# Fitting a minibinder to ABC-three component system middle component 5

How does a small helical protein cover a greasy patch while satisfying the polar and charged groups around it? That is the problem posed by this site on ABC-three component system middle component 5, from Pseudomonas. All structures and outcomes here are computed, not measured.

Target sequence: MLLYNKAFDPIHTVLRLVTICQNSSINPVEVERLQIFNFLLAFPAHIADMPLPREMLQAKNKFKKYRSPYNNFEPYTLFNRINPTFFSALQIAENIGFMKTLQNGEIELHKELIPAELDAIINAESSSIPKEALAFEMEYLSNMPILGKAGLKAASKLMDFKHDHPKANNQS

Starting binder, 76 residues: MSDIEKILKEARKELEKMKNSNDEALKAFYVLLKALYERAKKEGKDESILKSIEEIIEQAKEYIEEAEEEEDDDDD

Co-folded model of the target and the binder:
């Protein structure tokens, strides 16, 4: 058995959080944004399926090459399977100190507390971090608001919207 | 059991899964454990917690060295 899948590995998830923290222009950051960014680094093919503005279409379509058997699952279901690992990794990040949950639920980033040796690992040629997906997140998705019809949660197709209650279940 | 003790228990289980299968994760884990140790020491955590972290660090280091020795033997 045995398949060791990096998407569900808490240590690789910490590496994805380190990468996001080092490259984020947003601080503090919404926890949902971290969850979405982590998922897209673990499953970059999902970027190609996100409903995004026209100017992003050429860039997002490059991620079709990352398709795998995991893309046969509904994205919402797959995201929920990864969530326990995400929160385990967040707890590790908090215990080391480079992430801190604030009273309002957002995550304060302290990239100066990331051990320098982790930078070497994530920047190595052999790194598991998909650099194209990271670049896409930082160039295109970091500027999106988290909430709203045009927001990142809506575009991700990974989360329910509380305020955007699925009225469509009865009205579509 | 404190939050850090729960993390350490899970860390031992994860270390054994990584032993033979993922060099990147094992090296990253070693670095994270050292950072965890320094944070716990700065916060004045109990000596039993510090000792538990040290034991996991030494085990991770041993696994890394074993992987490097196999690489060197292949070169010979």
């Amino acid at each position: 058995m045995l398949l060791y899948n990096k998407a569900f590995d808490p240590i690789h998830t910490v590496l994805r959080l380190v990468t996001i923290c080092q490259n984020s222009s947003i601080n503090p950051v919404e926890v949902e944004r971290l969850q979405i960014f982590n998922f897209l680094l673990a499953f970059p093919a999902h970027i190609a399926d996100m409903p995004l503005p026209r100017e992003m279409l050429q860039a997002k379509n490059k991620f079709k090459k990352y398709r795998s058997p995991y893309n046969n699952f509904e994205p919402y279901t797959l995201f929920n399977r990864i969530n326990p690992t995400f929160f385990s990794a967040l707890q590790i990040a908090e215990n080391i100190g480079f992430m801190k949950t604030l009273q309002n639920g957002e995550i304060e980033l302290h990239k100066e507390l990331i051990p320098a040796e982790l930078d070497a690992i994530i920047n190595a040629e052999s790194s598991s971090i998909p650099k194209e997906a990271l670049a896409f997140e930082m160039e295109y998705l970091s500027n999106m608001p988290i909430l709203g019809k045009a927001g990142l949660k809506a575009a991700s197709k990974l989360m329910d919207f509380k305020h955007d209650h699925p009225k469509a279940n009865n009205q579509s | 059991m404190s939050d850090i003790e729960k993390i350490l228990k899970e860390a031992r289980k994860e270390l054994e899964k990584m032993k033979n299968s993922n060099d990147e994760a094992l090296k990253a884990f070693y670095v994270l454990l050292k950072a965890l140790y320094e944070r716990a020491k700065k916060e004045g955590k109990d000596e039993s917690i510090l000792k538990s972290i040290e034991e996991i660090i030494e085990q991770a280091k041993e696994y890394i060295e074993e992987a490097e020795e196999e690489e060197d033997d292949d070169d010979d």

Each variant makes swaps in the incumbent, the best binder so far, and is compared with it.

1. What do K6R/A25T do? Lys6 in binder helix 1 has no steady contact, and Ala25 in helix 2 touches target Ile11. Prediction: the variant comes out far ahead and becomes the incumbent. Thr25 keeps that contact and hydrogen-bonds to target His12. Arg6 stays unengaged, so the new hydroxyl is the likelier contributor.

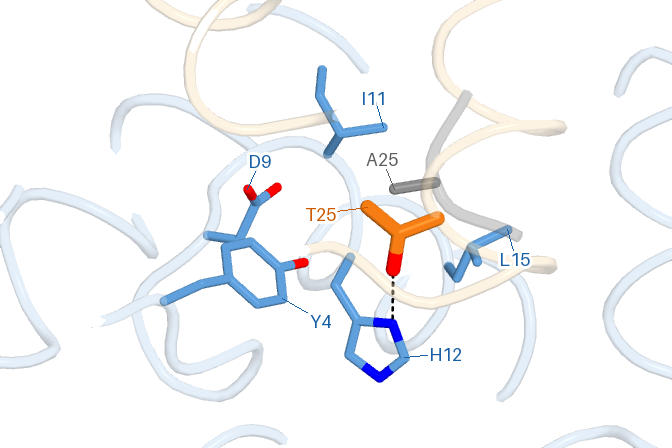
A25T near target Ile11 and His12, with the old side chain gray, the new one orange and target residues blue. Each close-up shows one of several predicted models, with close polar atoms joined by dashes; some don't hold up in repeat predictions, and the text doesn't count them.

2. What about V31T/L32I in helix 2? Val31 meets target Glu117 and Leu118, and Leu32 meets Ile11, Ile92 and Ile96. Prediction: about level, so the incumbent stays. Thr31 keeps its partners, while Ile32 lies against target Ile11, Val14 and Leu118, apparently an even trade of hydrophobic contacts.

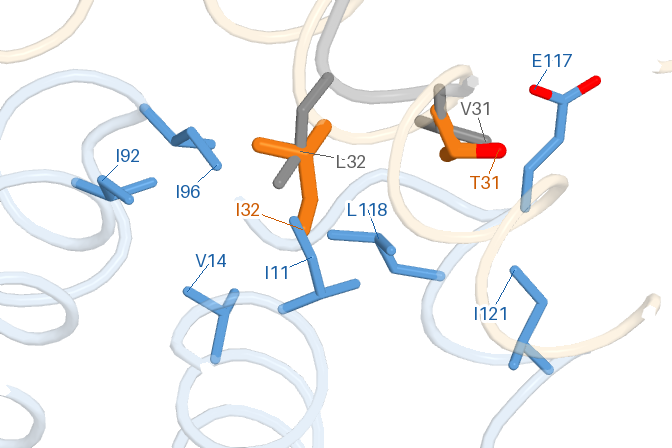
V31T/L32I among target Ile11, Val14, Glu117 and Leu118.

3. How do E14D/N22E fare? Glu14 in helix 1 touches target Ile11 near the like-charged Asp9, and loop residue Asn22 grazes target Tyr4 and Lys6. Prediction: far behind. Glu22 gains a salt bridge to target Lys6, but the shorter Asp14 scarcely reaches the surface and Thr25 loses target His12, which may cost more.

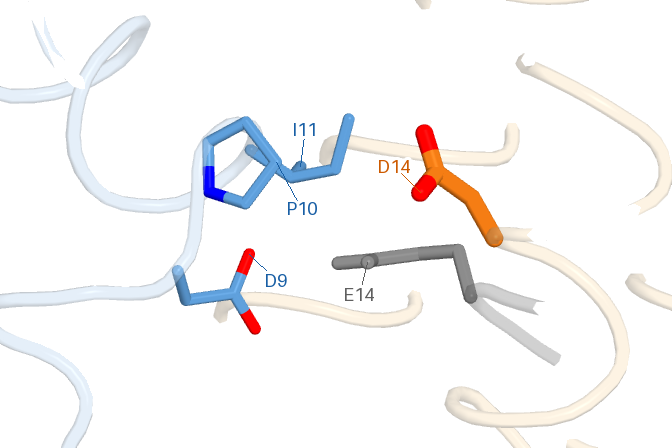
E14D beside target Asp9, Pro10 and Ile11.

4. What follows from E14Y/K17M? Glu14 sits by target Asp9 and Ile11, and Lys17 rests on target Tyr4. Prediction: the pair is expected to hurt. Tyr14 hydrogen-bonds to Asp9, but Met17 only skims Tyr4 and Thr25 loses its bond to target His12, plausibly outweighing the gain.

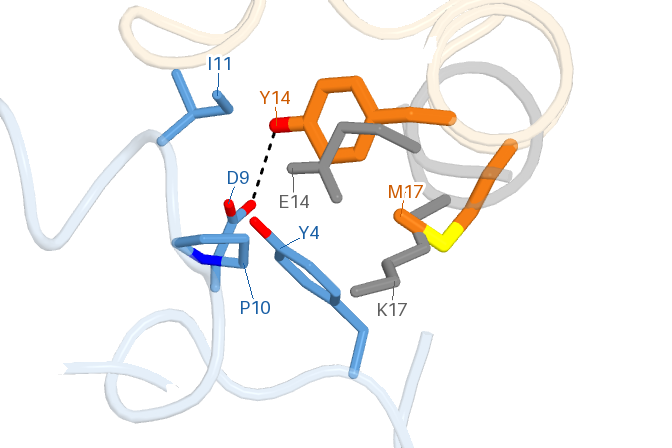
E14Y/K17M with target Tyr4, Asp9 and Ile11.

5. Where do A28I/K34R land? In helix 2, Ala28 touches target Leu15, while Lys34 has no steady partner. Prediction: ahead, and both swaps carry forward. Ile28 spans target Ile11, His12, Leu15 and Ile121, and Arg34 forms a salt bridge with target Glu117. Fuller packing and charge pairing could both contribute.

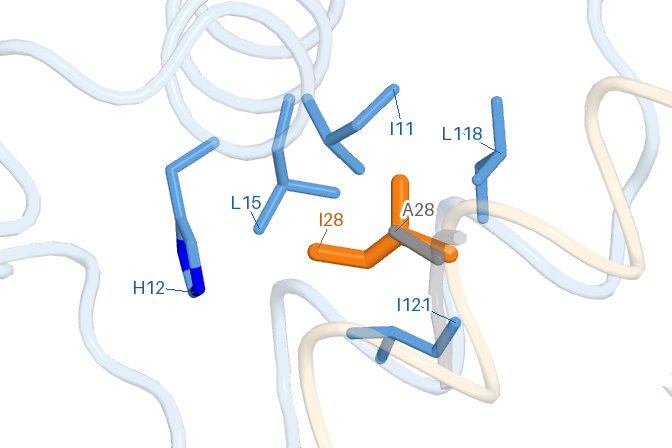
A28I among target Ile11, His12, Leu15 and Ile121.

6. What happens with I7T/E14D/M18F/E24D? Ile7 touches target Asn95, and Glu14 and Met18 graze target Ile11. Glu24 in helix 2 pairs with target Lys6, touches His12 and hydrogen-bonds to Ser128, backbone included. Prediction: the variant comes out far behind. Phe18 settles on Ile11, but Thr7 and Asp14 lack steady contacts. Asp24 loses glutamate's bonds, probably through shorter reach.

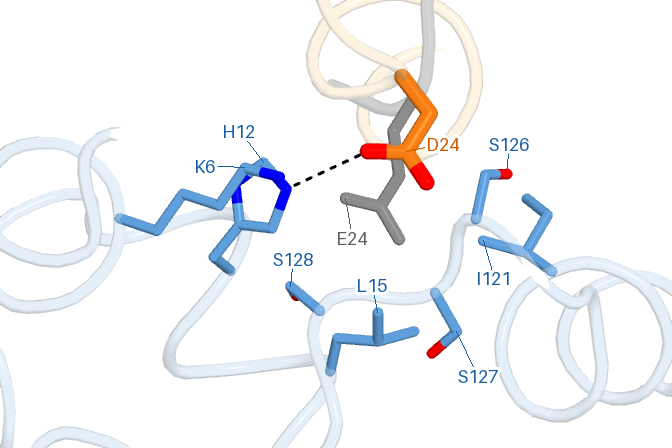
E24D near target Lys6, His12 and Ser128.

7. And I7K/E24Q/F29Y/V31T? The old residues touch target Asn95, Ser128, Ile11 and the Pro115–Leu118 stretch, respectively. Prediction: expected to hurt badly. Tyr29 keeps Ile11, but Lys7 makes only glancing contact, Thr31 retains just Leu118, and Gln24 loses Ser128. Glutamine matches glutamate's length, so charge may matter too.

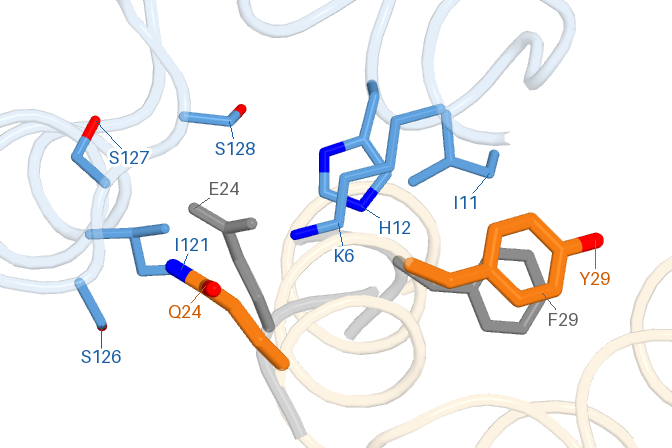
E24Q/F29Y with target Ile11, His12 and Ser128.

8. How do I28L/L36F compare? Ile28 spans target Ile11, His12, Leu15 and Ile121, and Leu36 touches target Ile96. Prediction: far behind the incumbent. Leu28 gives up His12 and Ile121, while Phe36 shifts to target Asn95. Both swaps stay hydrophobic, which suggests a problem of shape.

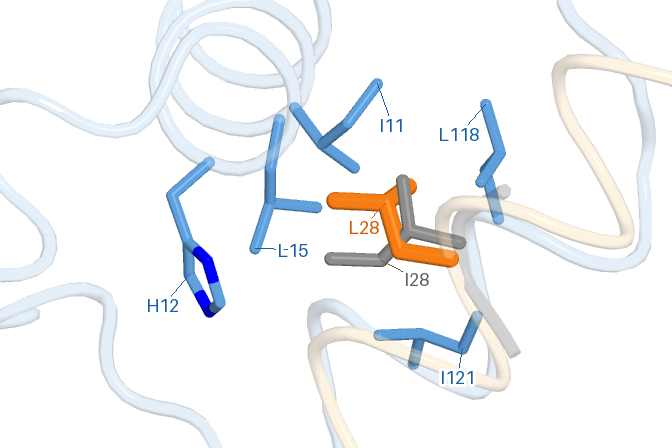
I28L among target Ile11, His12, Leu15 and Ile121.

9. What do A11L/K27Q bring? Ala11 in helix 1 has no steady contact, and Lys27 in helix 2 brushes target Ile121. Prediction: essentially a tie, and neither is kept. Leu11 only grazes target Ile11 and Ile92, and Gln27 still brushes Ile121, so both positions seem peripheral.

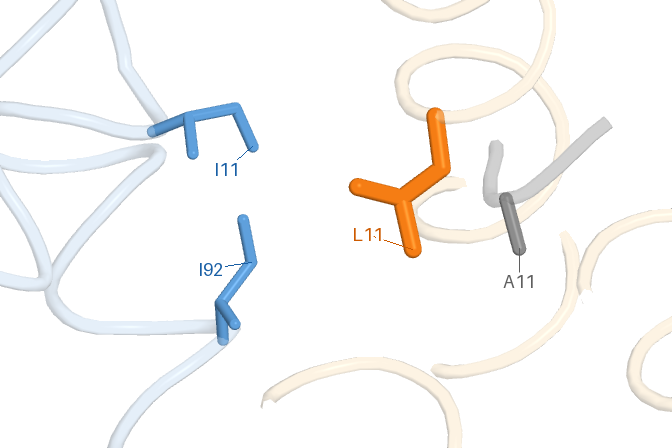
A11L near target Ile11 and Ile92.

10. What comes of E24K/T25I? Glu24 hydrogen-bonds to target Ser128, and Thr25 to target His12. Prediction: these swaps are expected to hurt greatly. Lys24 turns to target Glu125 and the Ala124 backbone, while Ile25 touches His12 with no hydroxyl to offer. The new salt bridge apparently cannot replace the lost bonds.

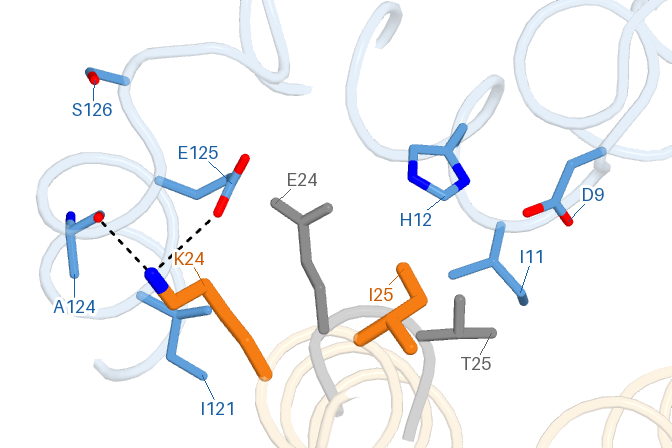
E24K/T25I with target His12, Ala124 and Glu125.

11. How about E24L/I28V? Glu24 bonds to target Lys6 and Ser128, and Ile28 covers the patch around target Leu15. Prediction: the pair comes out far behind. Leu24 lies against target Ile121 and Glu125, and Val28 gains target Leu118 but loses His12. Greasy contact seems a poor substitute for glutamate's polar bonds.

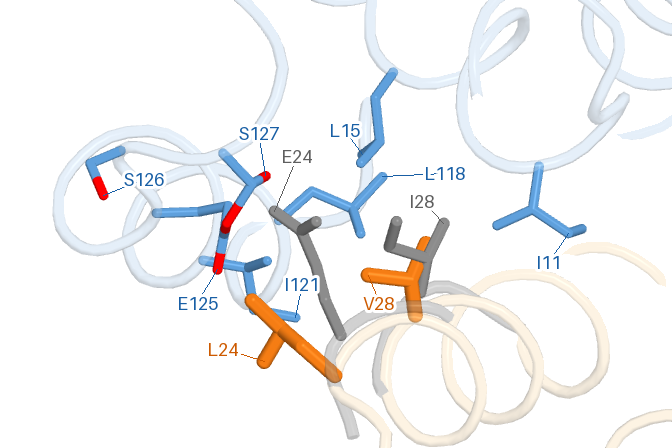
E24L/I28V near target Leu15, Ile121 and Glu125.

12. What do D3S/E10M/A11L/S21A do? Asp3, Glu10 and Ala11 in helix 1 and Ser21 in the loop all lack steady contacts. Prediction: expected to help, making this the incumbent. Ser3 hydrogen-bonds to target Asn95, and Met10 covers target Pro10 and Ile92. Binder Ile7 also gains target Gln91 and Ile92. With Leu11 marginal and Ala21 unengaged, the gain probably comes from those new contacts.

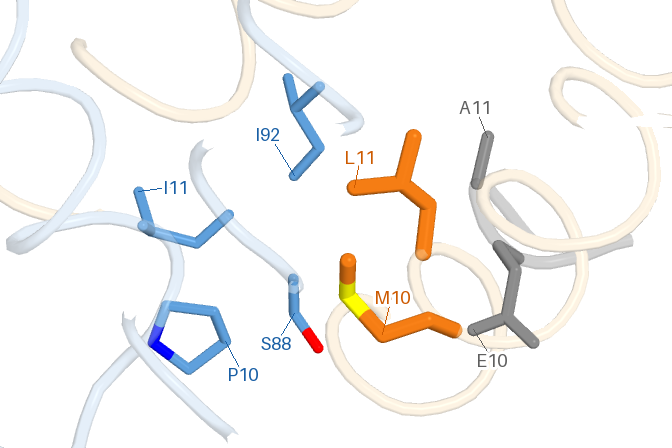
E10M/A11L with target Pro10, Ile11 and Ile92.

13. Where do M18L/L32E land? Met18 skims target Ile11, and Leu32 sits against target Val14 and Ile96. Prediction: far behind. No reliable bound arrangement emerges, so there are no contacts to read. Placing a carboxylate among hydrophobic side chains is a plausible cause.

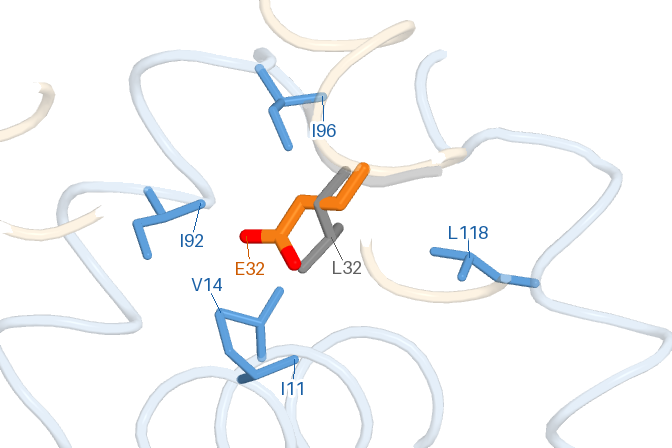
L32E, laid onto the earlier design's pose, near target Val14 and Ile96.

14. What about E14V/E24H? Glu14 touches target Pro10 and Ile11 near Asp9, and Glu24 engages target His12, Ile121 and Ser128. Prediction: the variant comes out behind. Val14 keeps Ile11, while His24 moves to target Glu125. Losing the Ser128 bonds likely outweighs any relief from charge repulsion.

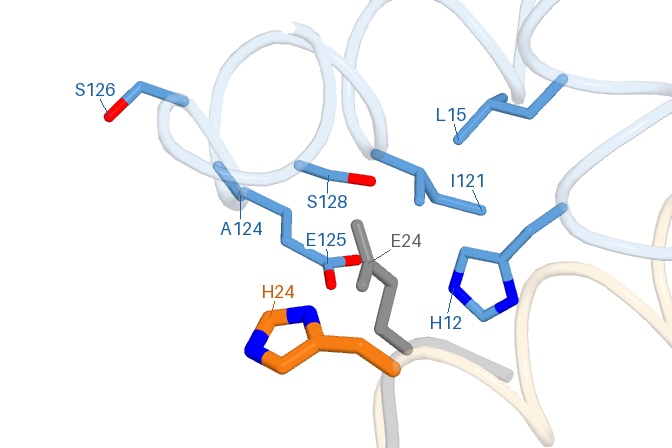
E24H near target His12, Glu125 and Ser128.

15. How do R6E/I28A fare? Arg6 brushes target Gln91, and Ile28 contacts target Ile11, Leu15 and Ile121. Prediction: expected to hurt. Glu6 has no steady partner, and Ala28 reaches only Leu15, probably leaving the patch underfilled.

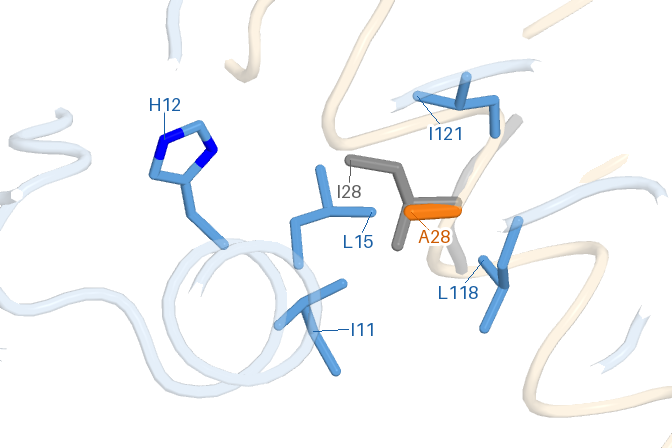
I28A among target Ile11, Leu15 and Ile121.

16. What follows from I4K/L32M? Ile4 grazes target Asn95, and Leu32 touches target Val14 and Ile96. Prediction: behind the incumbent. Lys4 hydrogen-bonds to Asn95 as binder Ser3 lets go, and Met32 trades Ile96 for target Ile11 and Ile92. These exchanges do not clearly explain the drop.

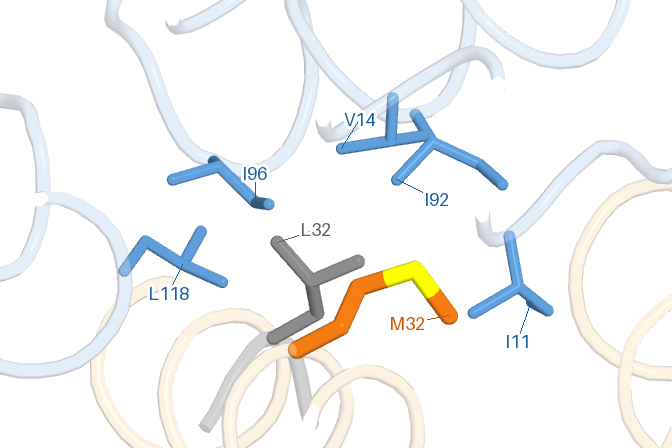
L32M among target Ile11, Val14, Ile92 and Ile96.

17. What happens with R6L/I7L/E14D/E24H? Arg6 and Ile7 lie by target Gln91, Glu14 touches target Pro10 and Ile11, and Glu24 bonds to target Ser128. Prediction: the set comes out far behind. Leu6 is unengaged and Leu7 keeps isoleucine's partners, so the likelier causes are Asp14 and His24, which only skim the target.

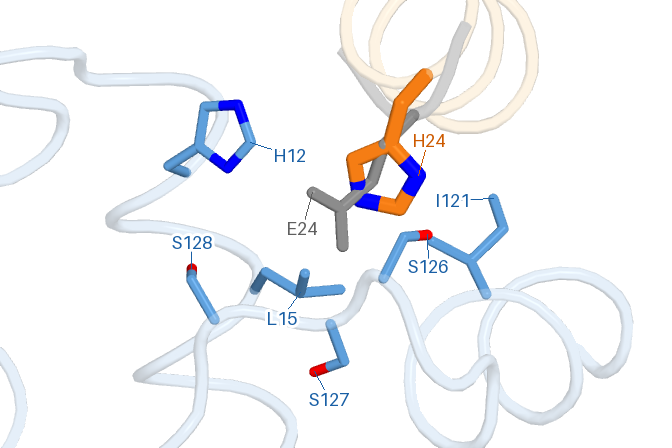
E24H with target His12, Ile121 and Ser128.

The best design is variant 12, which carries D3S/K6R/E10M/A11L/S21A/A25T/A28I/K34R. It comes out far ahead of the start in the prediction, with a confidently modelled interface.

Final sequence: MSSIERILKMLRKELEKMKNANDETLKIFYVLLRALYERAKKEGKDESILKSIEEIIEQAKEYIEEAEEEEDDDDD

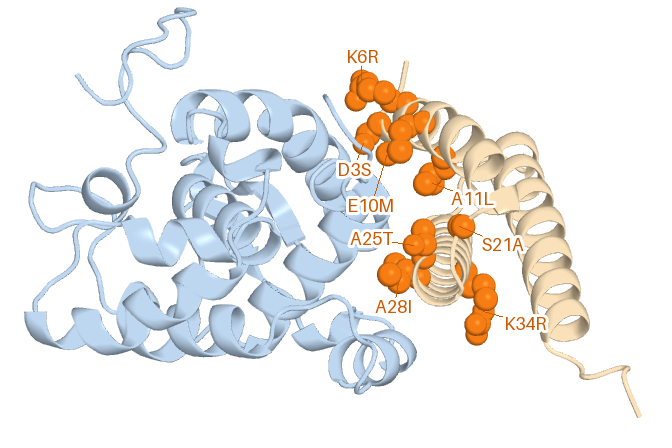
The final complex, with the target pale blue, the binder pale orange and side chains that differ from the start as orange spheres.

What does this target want? Swaps always come in groups here, so individual roles are inferred. On binder helix 2, the predictions favor isoleucine at 28 against target Ile11, Leu15 and Ile121, and a branched hydrophobe at 32 near target Val14. Beside these, they favor Glu24 bonding to target Ser128, Thr25 bonding to target His12, and Arg34 pairing with target Glu117. On helix 1, Ser3, Ile7 and Met10 extend the interface across target Asn95, Ile92 and Pro10.

The predictions disfavor every variant that replaces binder Glu24 or Ile28, shortens Glu14 to aspartate, or puts glutamate or methionine at 32. A new salt bridge or hydrogen bond is not expected to be enough when established contacts are lost along the way.